Researcher: An aspartate at the end of a helix sits in this site, between a leucine and a proline-bearing loop. It belongs to the ligand-binding domain of an AsnC/Lrp transcription regulator from Candidatus Woesearchaeota.

The target sequence is: MLEKLIEVKKMNAYVLLSLVDASEREILNEFLDMPEVEDAHILFGEWDLILKIKGENPDAIATFVMDKVRKRDGVELTSTLIVAK

The starting nanobody is: QVQLVESGGGSVQAGGSLRLSCAASGSGFRLEIMGWYRQAPGKQRELVAAISDTGSTKYADFVKGRFTISRDNAKNTVYLQMNSLKPEDTAVYYCKAIAVSLADPNYYRAYWGQGTQVTVSS

The two are predicted to dock like this:
Amino acid sequence: MLEKLIEVKKMNAYVLLSLVDASEREILNEFLDMPEVEDAHILFGEWDLILKIKGENPDAIATFVMDKVRKRDGVELTSTLIVAK
Amino acid sequence: QVQLVESGGGSVQAGGSLRLSCAASGSGFRLEIMGWYRQAPGKQRELVAAISDTGSTKYADFVKGRFTISRDNAKNTVYLQMNSLKPEDTAVYYCKAIAVSLADPNYYRAYWGQGTQVTVSS
Repeated sequence: MLEKLIEVKKMNAYVLLSLVDASEREILNEFLDMPEVEDAHILFGEWDLILKIKGENPDAIATFVMDKVRKRDGVELTSTLIVAK
Repeated sequence: QVQLVESGGGSVQAGGSLRLSCAASGSGFRLEIMGWYRQAPGKQRELVAAISDTGSTKYADFVKGRFTISRDNAKNTVYLQMNSLKPEDTAVYYCKAIAVSLADPNYYRAYWGQGTQVTVSS
């Protein structure tokens, strides 16, 4: 029987990024320094990076993407995919 | 996967010193960057210091030469020597590593320790 635990479970989202005139590894490492970012892949094709991020709710995720991801020089486009539960 | 275990936290008087250690264990990853973050009550987590696998370092402005980060790559261990401690340094200190997968060198992951409390009394 599961005991009641006080734990705030954050939701996951994936953010696809396209970059322009920027080092993929450098930008990826900068994002991984942020507590919201759990892991990342460098991609081949239309998108350059995918980040796995955590947030309290969809608004927190959207705010993080707008304020921290899209504002980084070298980030051209983003697409946010919130994990369905 | 990687596990990070911190040690060396505790209570000291202002002006004192502490040395934090963080040992990484696990396989399948190379640790590209290791570092220390801190979080005081009511504040956001902030970088303290980071060090790359080649020895390049970065320090937050508030460190002002009081802390020194170092790394033993053979032991996958990072250290933070904290001197001239002030009450405002009171926080939970977290070890962090950025790891790149050996099987998929395009895959990067951040690992965090559980944190160790540092308390500096006036």

How do they meet?

Modeller: The structures and binding outcomes here are all predictions, with no measured affinities behind them. Numbering runs sequentially along each chain, without an antibody scheme. That aspartate, target Asp33, contacts binder Tyr37 and Lys96. The binder's CDR3 loop pairs backbone to backbone with the target strand from Glu38 to Ile42, while framework Arg45 and Trp112 rest against target Pro35.

Researcher: Suppose the first step puts lysine in place of Arg109, in CDR3. Would the nanobody be a poorer binder?

Modeller: No, it is predicted to be about as good. Lysine keeps arginine's salt bridge to target Glu38 and its packing on Asp39, so either long, positive side chain seems to serve. The starting design remains the running best.

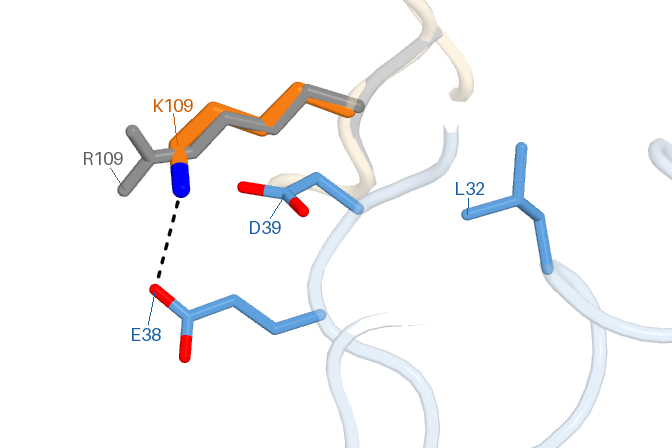
Lysine in place of Arg109 near target Glu38 and Asp39, with the old side chain gray, the new one orange and target residues blue. Here and below, any dashes link polar atoms that lie close in one sampled model; the text counts only contacts that most of the models share.

Researcher: With tyrosine in place of Ile98 and methionine in place of Tyr108, does binding match, exceed or fall short of the running best?

Modeller: It falls far short in the prediction. Both original CDR3 residues cover target Leu32, and Tyr108 also reaches Leu28 and Ile42. The variant has no reliable placement. Reshaping this hydrophobic contact may be the cause, but the mutations cannot be separated.

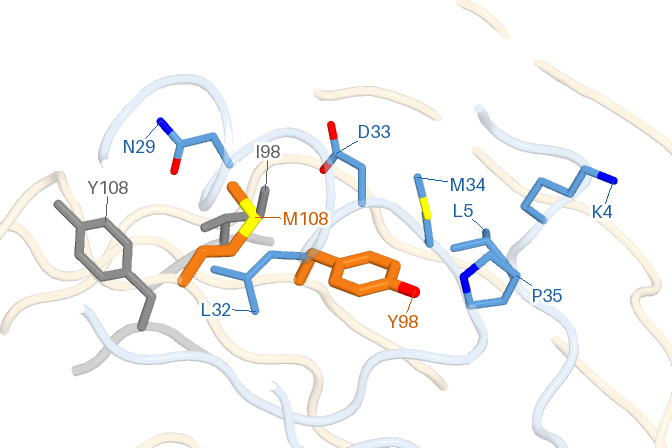
Tyrosine in place of Ile98 and methionine in place of Tyr108, near target Asn29, Leu32 and Asp33.

Researcher: What do tyrosine in place of Ile33 and asparagine in place of Arg109 do to binding?

Modeller: They greatly weaken predicted binding. Ile33, in CDR1, lies against target Asn29, where a ring might be crowded, and asparagine cannot form Arg109's salt bridge. Without a trustworthy pose, both explanations are guesses.

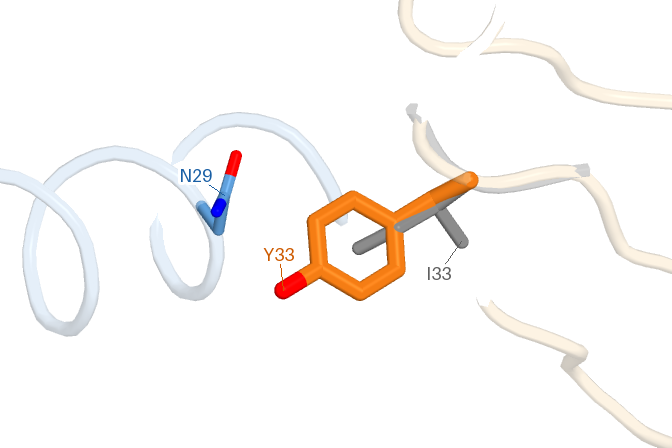
Tyrosine in place of Ile33 beside target Asn29, with the variant laid onto the earlier design's pose.

Researcher: If we introduce threonine in place of Tyr107, what happens?

Modeller: Predicted binding drops sharply. This CDR3 tyrosine hydrogen-bonds to target Asp39 and packs against Asp39 and His41. Threonine has a hydroxyl but probably lacks the reach, and no dependable complex emerges.

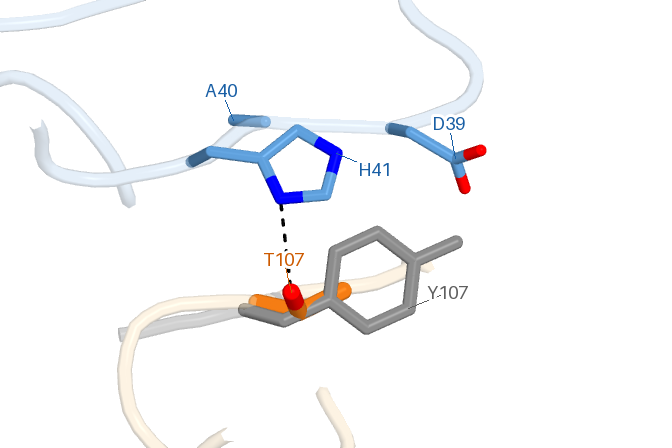
Threonine in place of Tyr107, near target Asp39, Ala40 and His41.

Researcher: Would you expect isoleucine in place of Tyr107 to improve, impair or maintain binding?

Modeller: I expect it to impair binding severely. The pose is again uncertain. Isoleucine offers hydrophobic bulk, but neither a flat ring for target His41 nor a hydrogen-bond donor for Asp39.

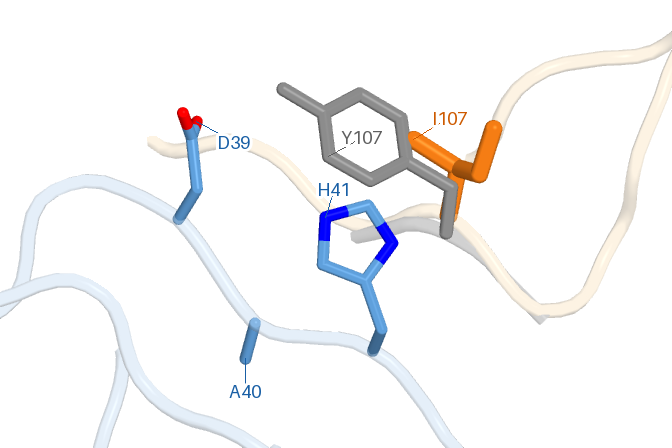
Isoleucine in place of Tyr107, near target Asp39, Ala40 and His41.

Researcher: Suppose we have proline in place of Asn106 and tryptophan in place of Tyr108. Is that a poorer binder?

Modeller: Yes, it is predicted to be poorer, with no well-defined pose. The original residues pair with the backbones of target Ile42 and Ala40, respectively. Proline lacks a backbone NH and may disturb that pairing, or tryptophan may fit badly against Leu28 and Leu32.

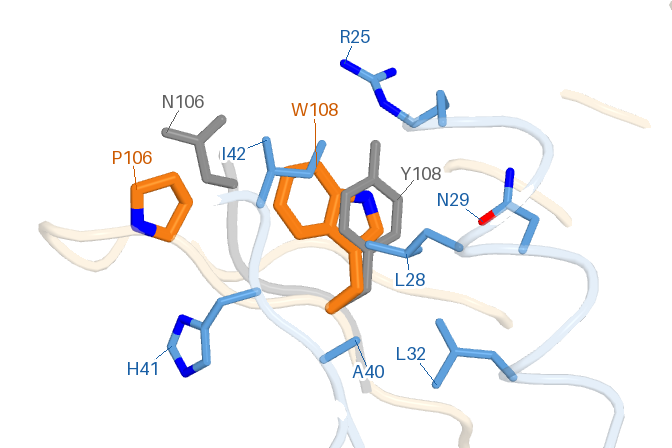
Proline in place of Asn106 and tryptophan in place of Tyr108, near target Leu28, Leu32, Ala40 and Ile42.

Researcher: How does threonine in place of Ile33 compare with the running best?

Modeller: It exceeds it in predicted binding and becomes the new running best. The contacts do not explain why. Threonine gives up isoleucine's packing on target Asn29 and finds no lasting partner. Binder Tyr37 also loses its hydrogen bond to the side chain of target Asp33, and the salt bridges from Lys96 to Asp33 and Arg109 to Glu38 disappear.

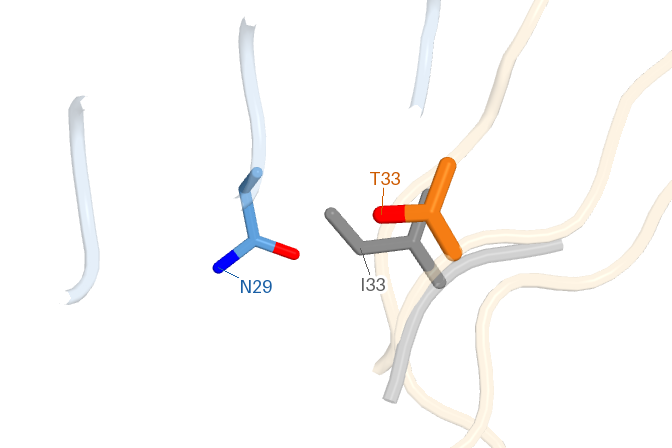
Threonine in place of Ile33, beside target Asn29.

Researcher: What do leucine in place of Asp104 and serine in place of Tyr107 do?

Modeller: They weaken modelled binding greatly, leaving no credible pose. Asp104, in CDR3, only grazes target His41, whereas Tyr107 engages both Asp39 and His41. The earlier steps make the lost tyrosine my suspect, though leucine may contribute.

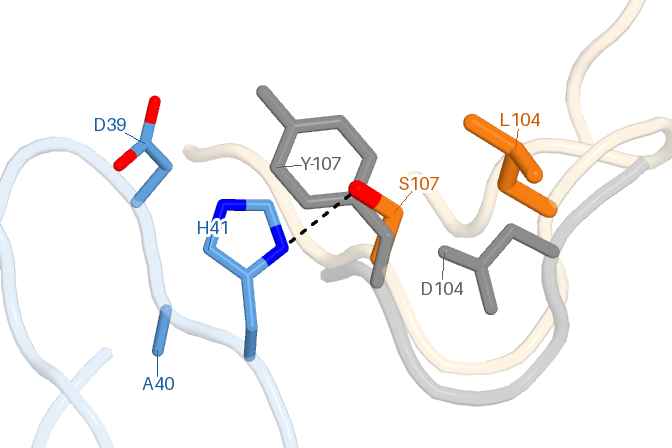
Leucine in place of Asp104 and serine in place of Tyr107, near target Asp39 and His41.

Researcher: And if we introduce histidine in place of Arg109?

Modeller: Predicted binding decreases. Histidine packs on target Asp39 as arginine does, so the contacts show no cause. Being shorter and mostly uncharged, it may suit the acidic Glu38 and Asp39 less well.

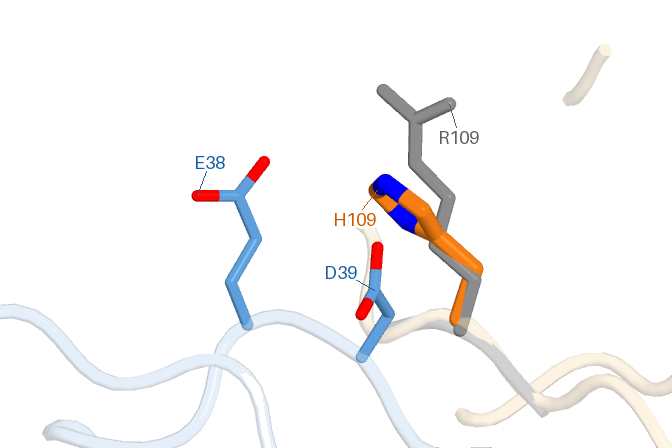
Histidine in place of Arg109, near target Glu38 and Asp39.

Researcher: What is your estimate for tryptophan in place of Ile98 with phenylalanine in place of Tyr107?

Modeller: They likely impair binding badly, and the predicted placement is unreliable. Tryptophan may crowd target Leu32 and Asp33, where Ile98 now packs. Phenylalanine keeps the ring but cannot hydrogen-bond to Asp39. This pair cannot tell us what the hydroxyl alone is worth.

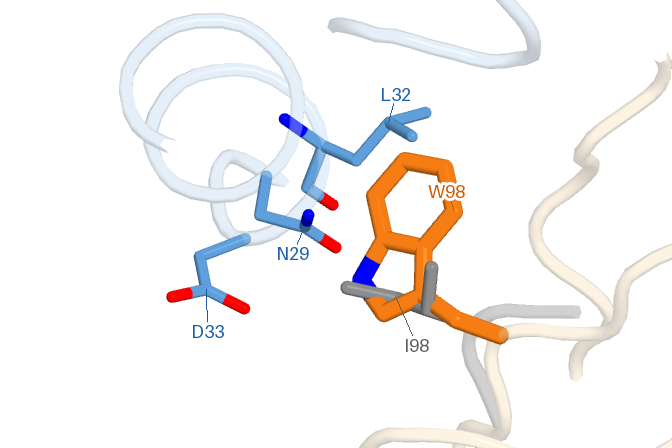
Tryptophan in place of Ile98 near target Asn29, Leu32 and Asp33, with the variant laid onto the earlier design's pose.

Researcher: Suppose it is leucine in place of Tyr107. Does the binder get poorer?

Modeller: Yes, far poorer by prediction, with no convincing pose. Like isoleucine, leucine seems unable to reproduce tyrosine's combination of ring packing on target His41 and hydrogen bonding to Asp39.

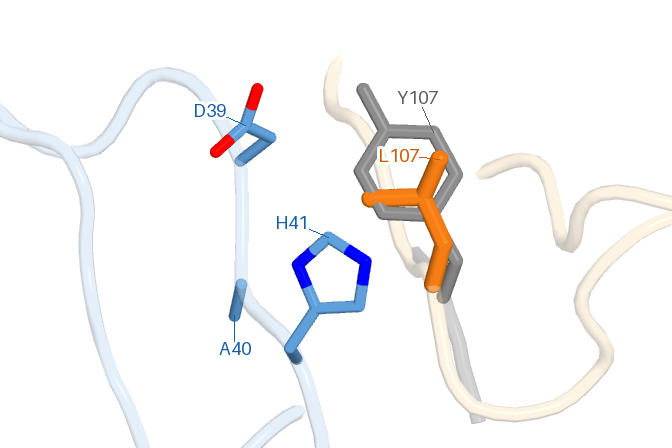
Leucine in place of Tyr107, near target Asp39, Ala40 and His41.

Researcher: With arginine in place of Lys58 and lysine in place of Arg109, does binding match, exceed or fall short of the running best?

Modeller: It is predicted to exceed it, and both mutations carry forward. Lys58, in CDR2, has no consistent target contact, but arginine there forms a salt bridge with target Asp33, perhaps helped by its longer reach. Lys109 keeps the packing on Asp39. The new bridge is a plausible cause, since Lys109 alone changes little in the starting design, but Arg58 is not tested alone.

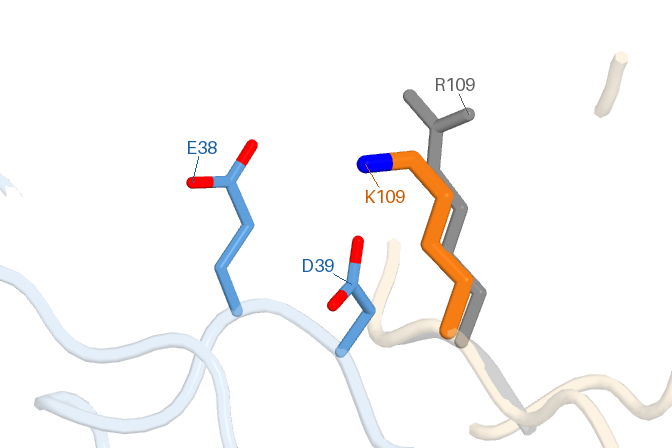
Lysine in place of Arg109, near target Glu38 and Asp39.

Researcher: What do valine in place of Ile98 and aspartate in place of Asn106 do to binding?

Modeller: They weaken it greatly in the prediction, which the contacts do not explain. Valine still touches target Leu32, and aspartate keeps the backbone pairing and packing with Ile42. Binder Lys96 even regains its salt bridge to target Asp33, and Asp104 hydrogen-bonds to target His41.

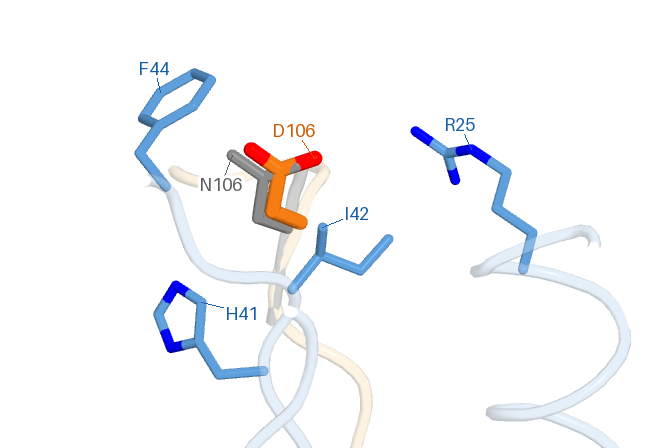
Aspartate in place of Asn106, near target Arg25, His41 and Ile42.

Researcher: What happens if we introduce proline in place of Leu31 and lysine in place of Glu32?

Modeller: Predicted binding increases, making this the running best. In CDR1, Leu31 has no regular target contact and Glu32 by now only brushes target Asn29. Neither replacement holds a contact, but Asn106 and the backbone of Pro105 gain hydrogen bonds to target Arg25. The benefit may be indirect, through loop shape or less negative charge near an acidic surface.

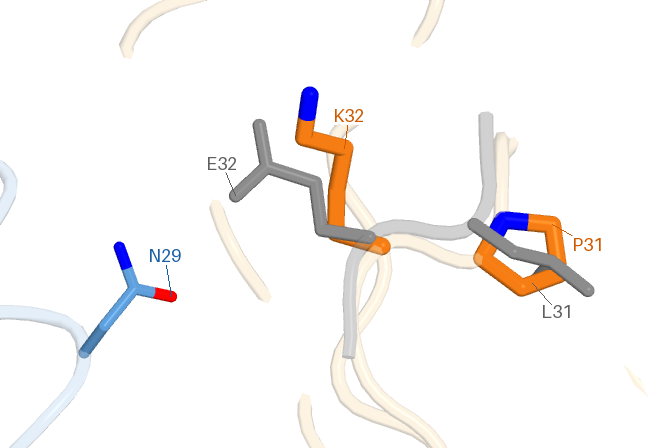
Proline in place of Leu31 and lysine in place of Glu32, near target Asn29.

Researcher: Would tyrosine in place of Pro105 and isoleucine in place of Tyr107 improve, impair or maintain binding?

Modeller: They are expected to impair it heavily. With no secure pose, neither Pro105's bond to target Arg25 nor Tyr107's hold on Asp39 and His41 has a visible substitute. Ile107 is very damaging alone earlier, so this says little about position 105.

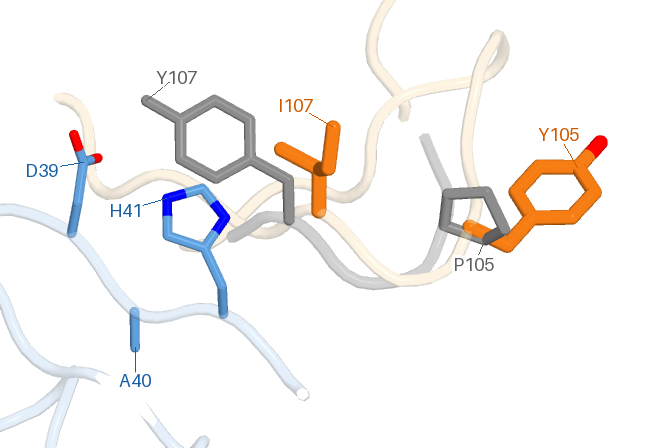
Tyrosine in place of Pro105 and isoleucine in place of Tyr107, near target Asp39 and His41.

Researcher: Suppose we have glutamate in place of Arg58 and asparagine in place of Ala110. A poorer binder?

Modeller: Yes, the prediction is poorer. Asn110 keeps alanine's backbone bond to target Glu38, adds hydrogen bonds to the backbones of Leu32 and Val37, and packs on Leu32. However, Glu58 loses the salt bridge to Asp33, which it may repel. Binder Tyr37 also leaves target Pro35, and Ile98 leaves Asp33. These losses apparently outweigh the gains.

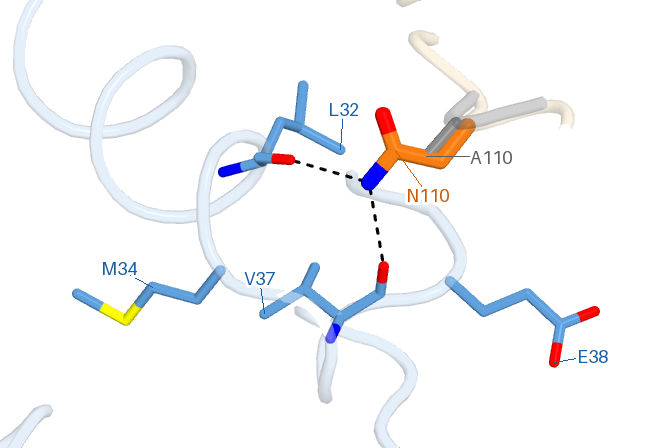
Asparagine in place of Ala110, near target Leu32, Val37 and Glu38.

Researcher: How do tryptophan in place of Asp104 and lysine in place of Asn106 compare with the running best?

Modeller: They fall far short in computed binding. Trp104 loses aspartate's faint contact with target His41. Lys106 keeps the contacts with Ile42 and reaches Phe44, but the hydrogen bonds from binder positions 105 and 106 to target Arg25 vanish. A positive lysine near that arginine may be unfavorable, though tryptophan could share the blame.

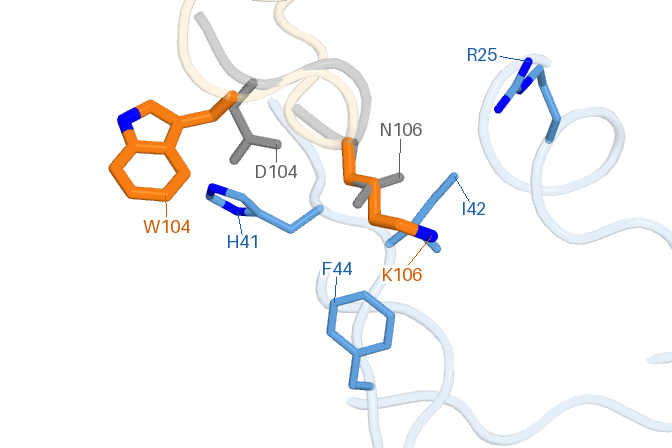
Tryptophan in place of Asp104 and lysine in place of Asn106, near target Arg25, His41, Ile42 and Phe44.

Researcher: What do valine in place of Ile98 and methionine in place of Tyr108 do?

Modeller: They weaken predicted binding greatly. Valine keeps target Leu32 but loses Asp33. Methionine keeps Leu28, Leu32 and the Ala40 backbone bond and adds Asn29, but lacks the hydrogen bond Tyr108 now makes to Arg25. Binder Lys109 gains a salt bridge to target Glu38, yet the smaller side chains may cover the helix less well.

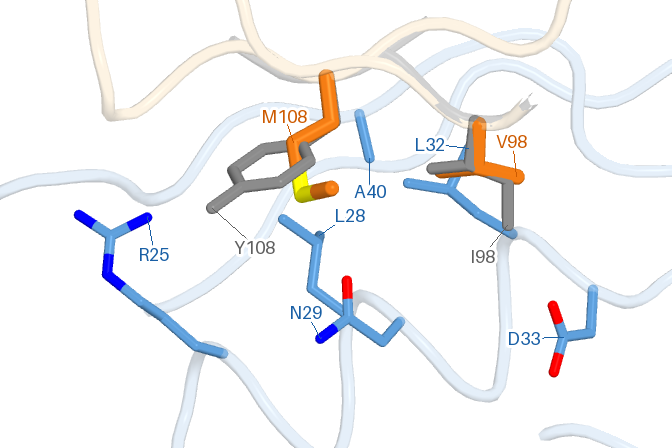
Valine in place of Ile98 and methionine in place of Tyr108, near target Arg25, Leu28, Leu32 and Asp33.

Researcher: Which design comes out best overall?

Modeller: The one carrying Pro31, Lys32, Thr33, Arg58 and Lys109. It is predicted to bind far better than the start, with a confidently modelled interface.

Its sequence is: QVQLVESGGGSVQAGGSLRLSCAASGSGFRPKTMGWYRQAPGKQRELVAAISDTGSTRYADFVKGRFTISRDNAKNTVYLQMNSLKPEDTAVYYCKAIAVSLADPNYYKAYWGQGTQVTVSS

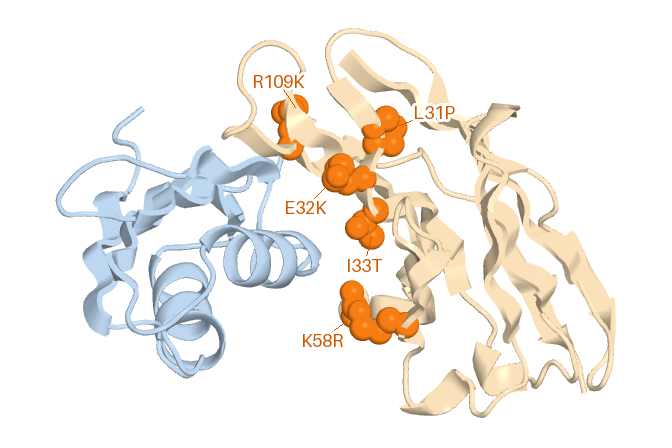
The whole final complex, with the target pale blue, the binder pale orange and side chains that differ from the start as orange spheres.

Researcher: What does this target want from a binder?

Modeller: The predictions favor a CDR3 that pairs with the backbone of target Glu38, Ala40 and Ile42. Binder position 107 needs tyrosine against target Asp39 and His41, the clearest preference here. They also favor keeping Ile98 and Tyr108 over target Leu32 and neutral Asn106 by target Arg25, although these positions change only in paired mutations.

The acidic residues appear to suit long, positive side chains: binder Arg58 at target Asp33, and lysine or arginine at binder position 109 beside target Asp39. Binder Tyr37 and Lys96 hold the backbone at the helix end, while Arg45 and Trp112 cover target Pro35. In CDR1, Pro31, Lys32 and Thr33 are favored without any lasting target contact.

The predictions argue against small or aliphatic residues at binder position 107, histidine at 109 and, less certainly, a charge at 106 or an acid at 58. Extra contacts alone are a poor guide, since several variants gain them while losing predicted affinity.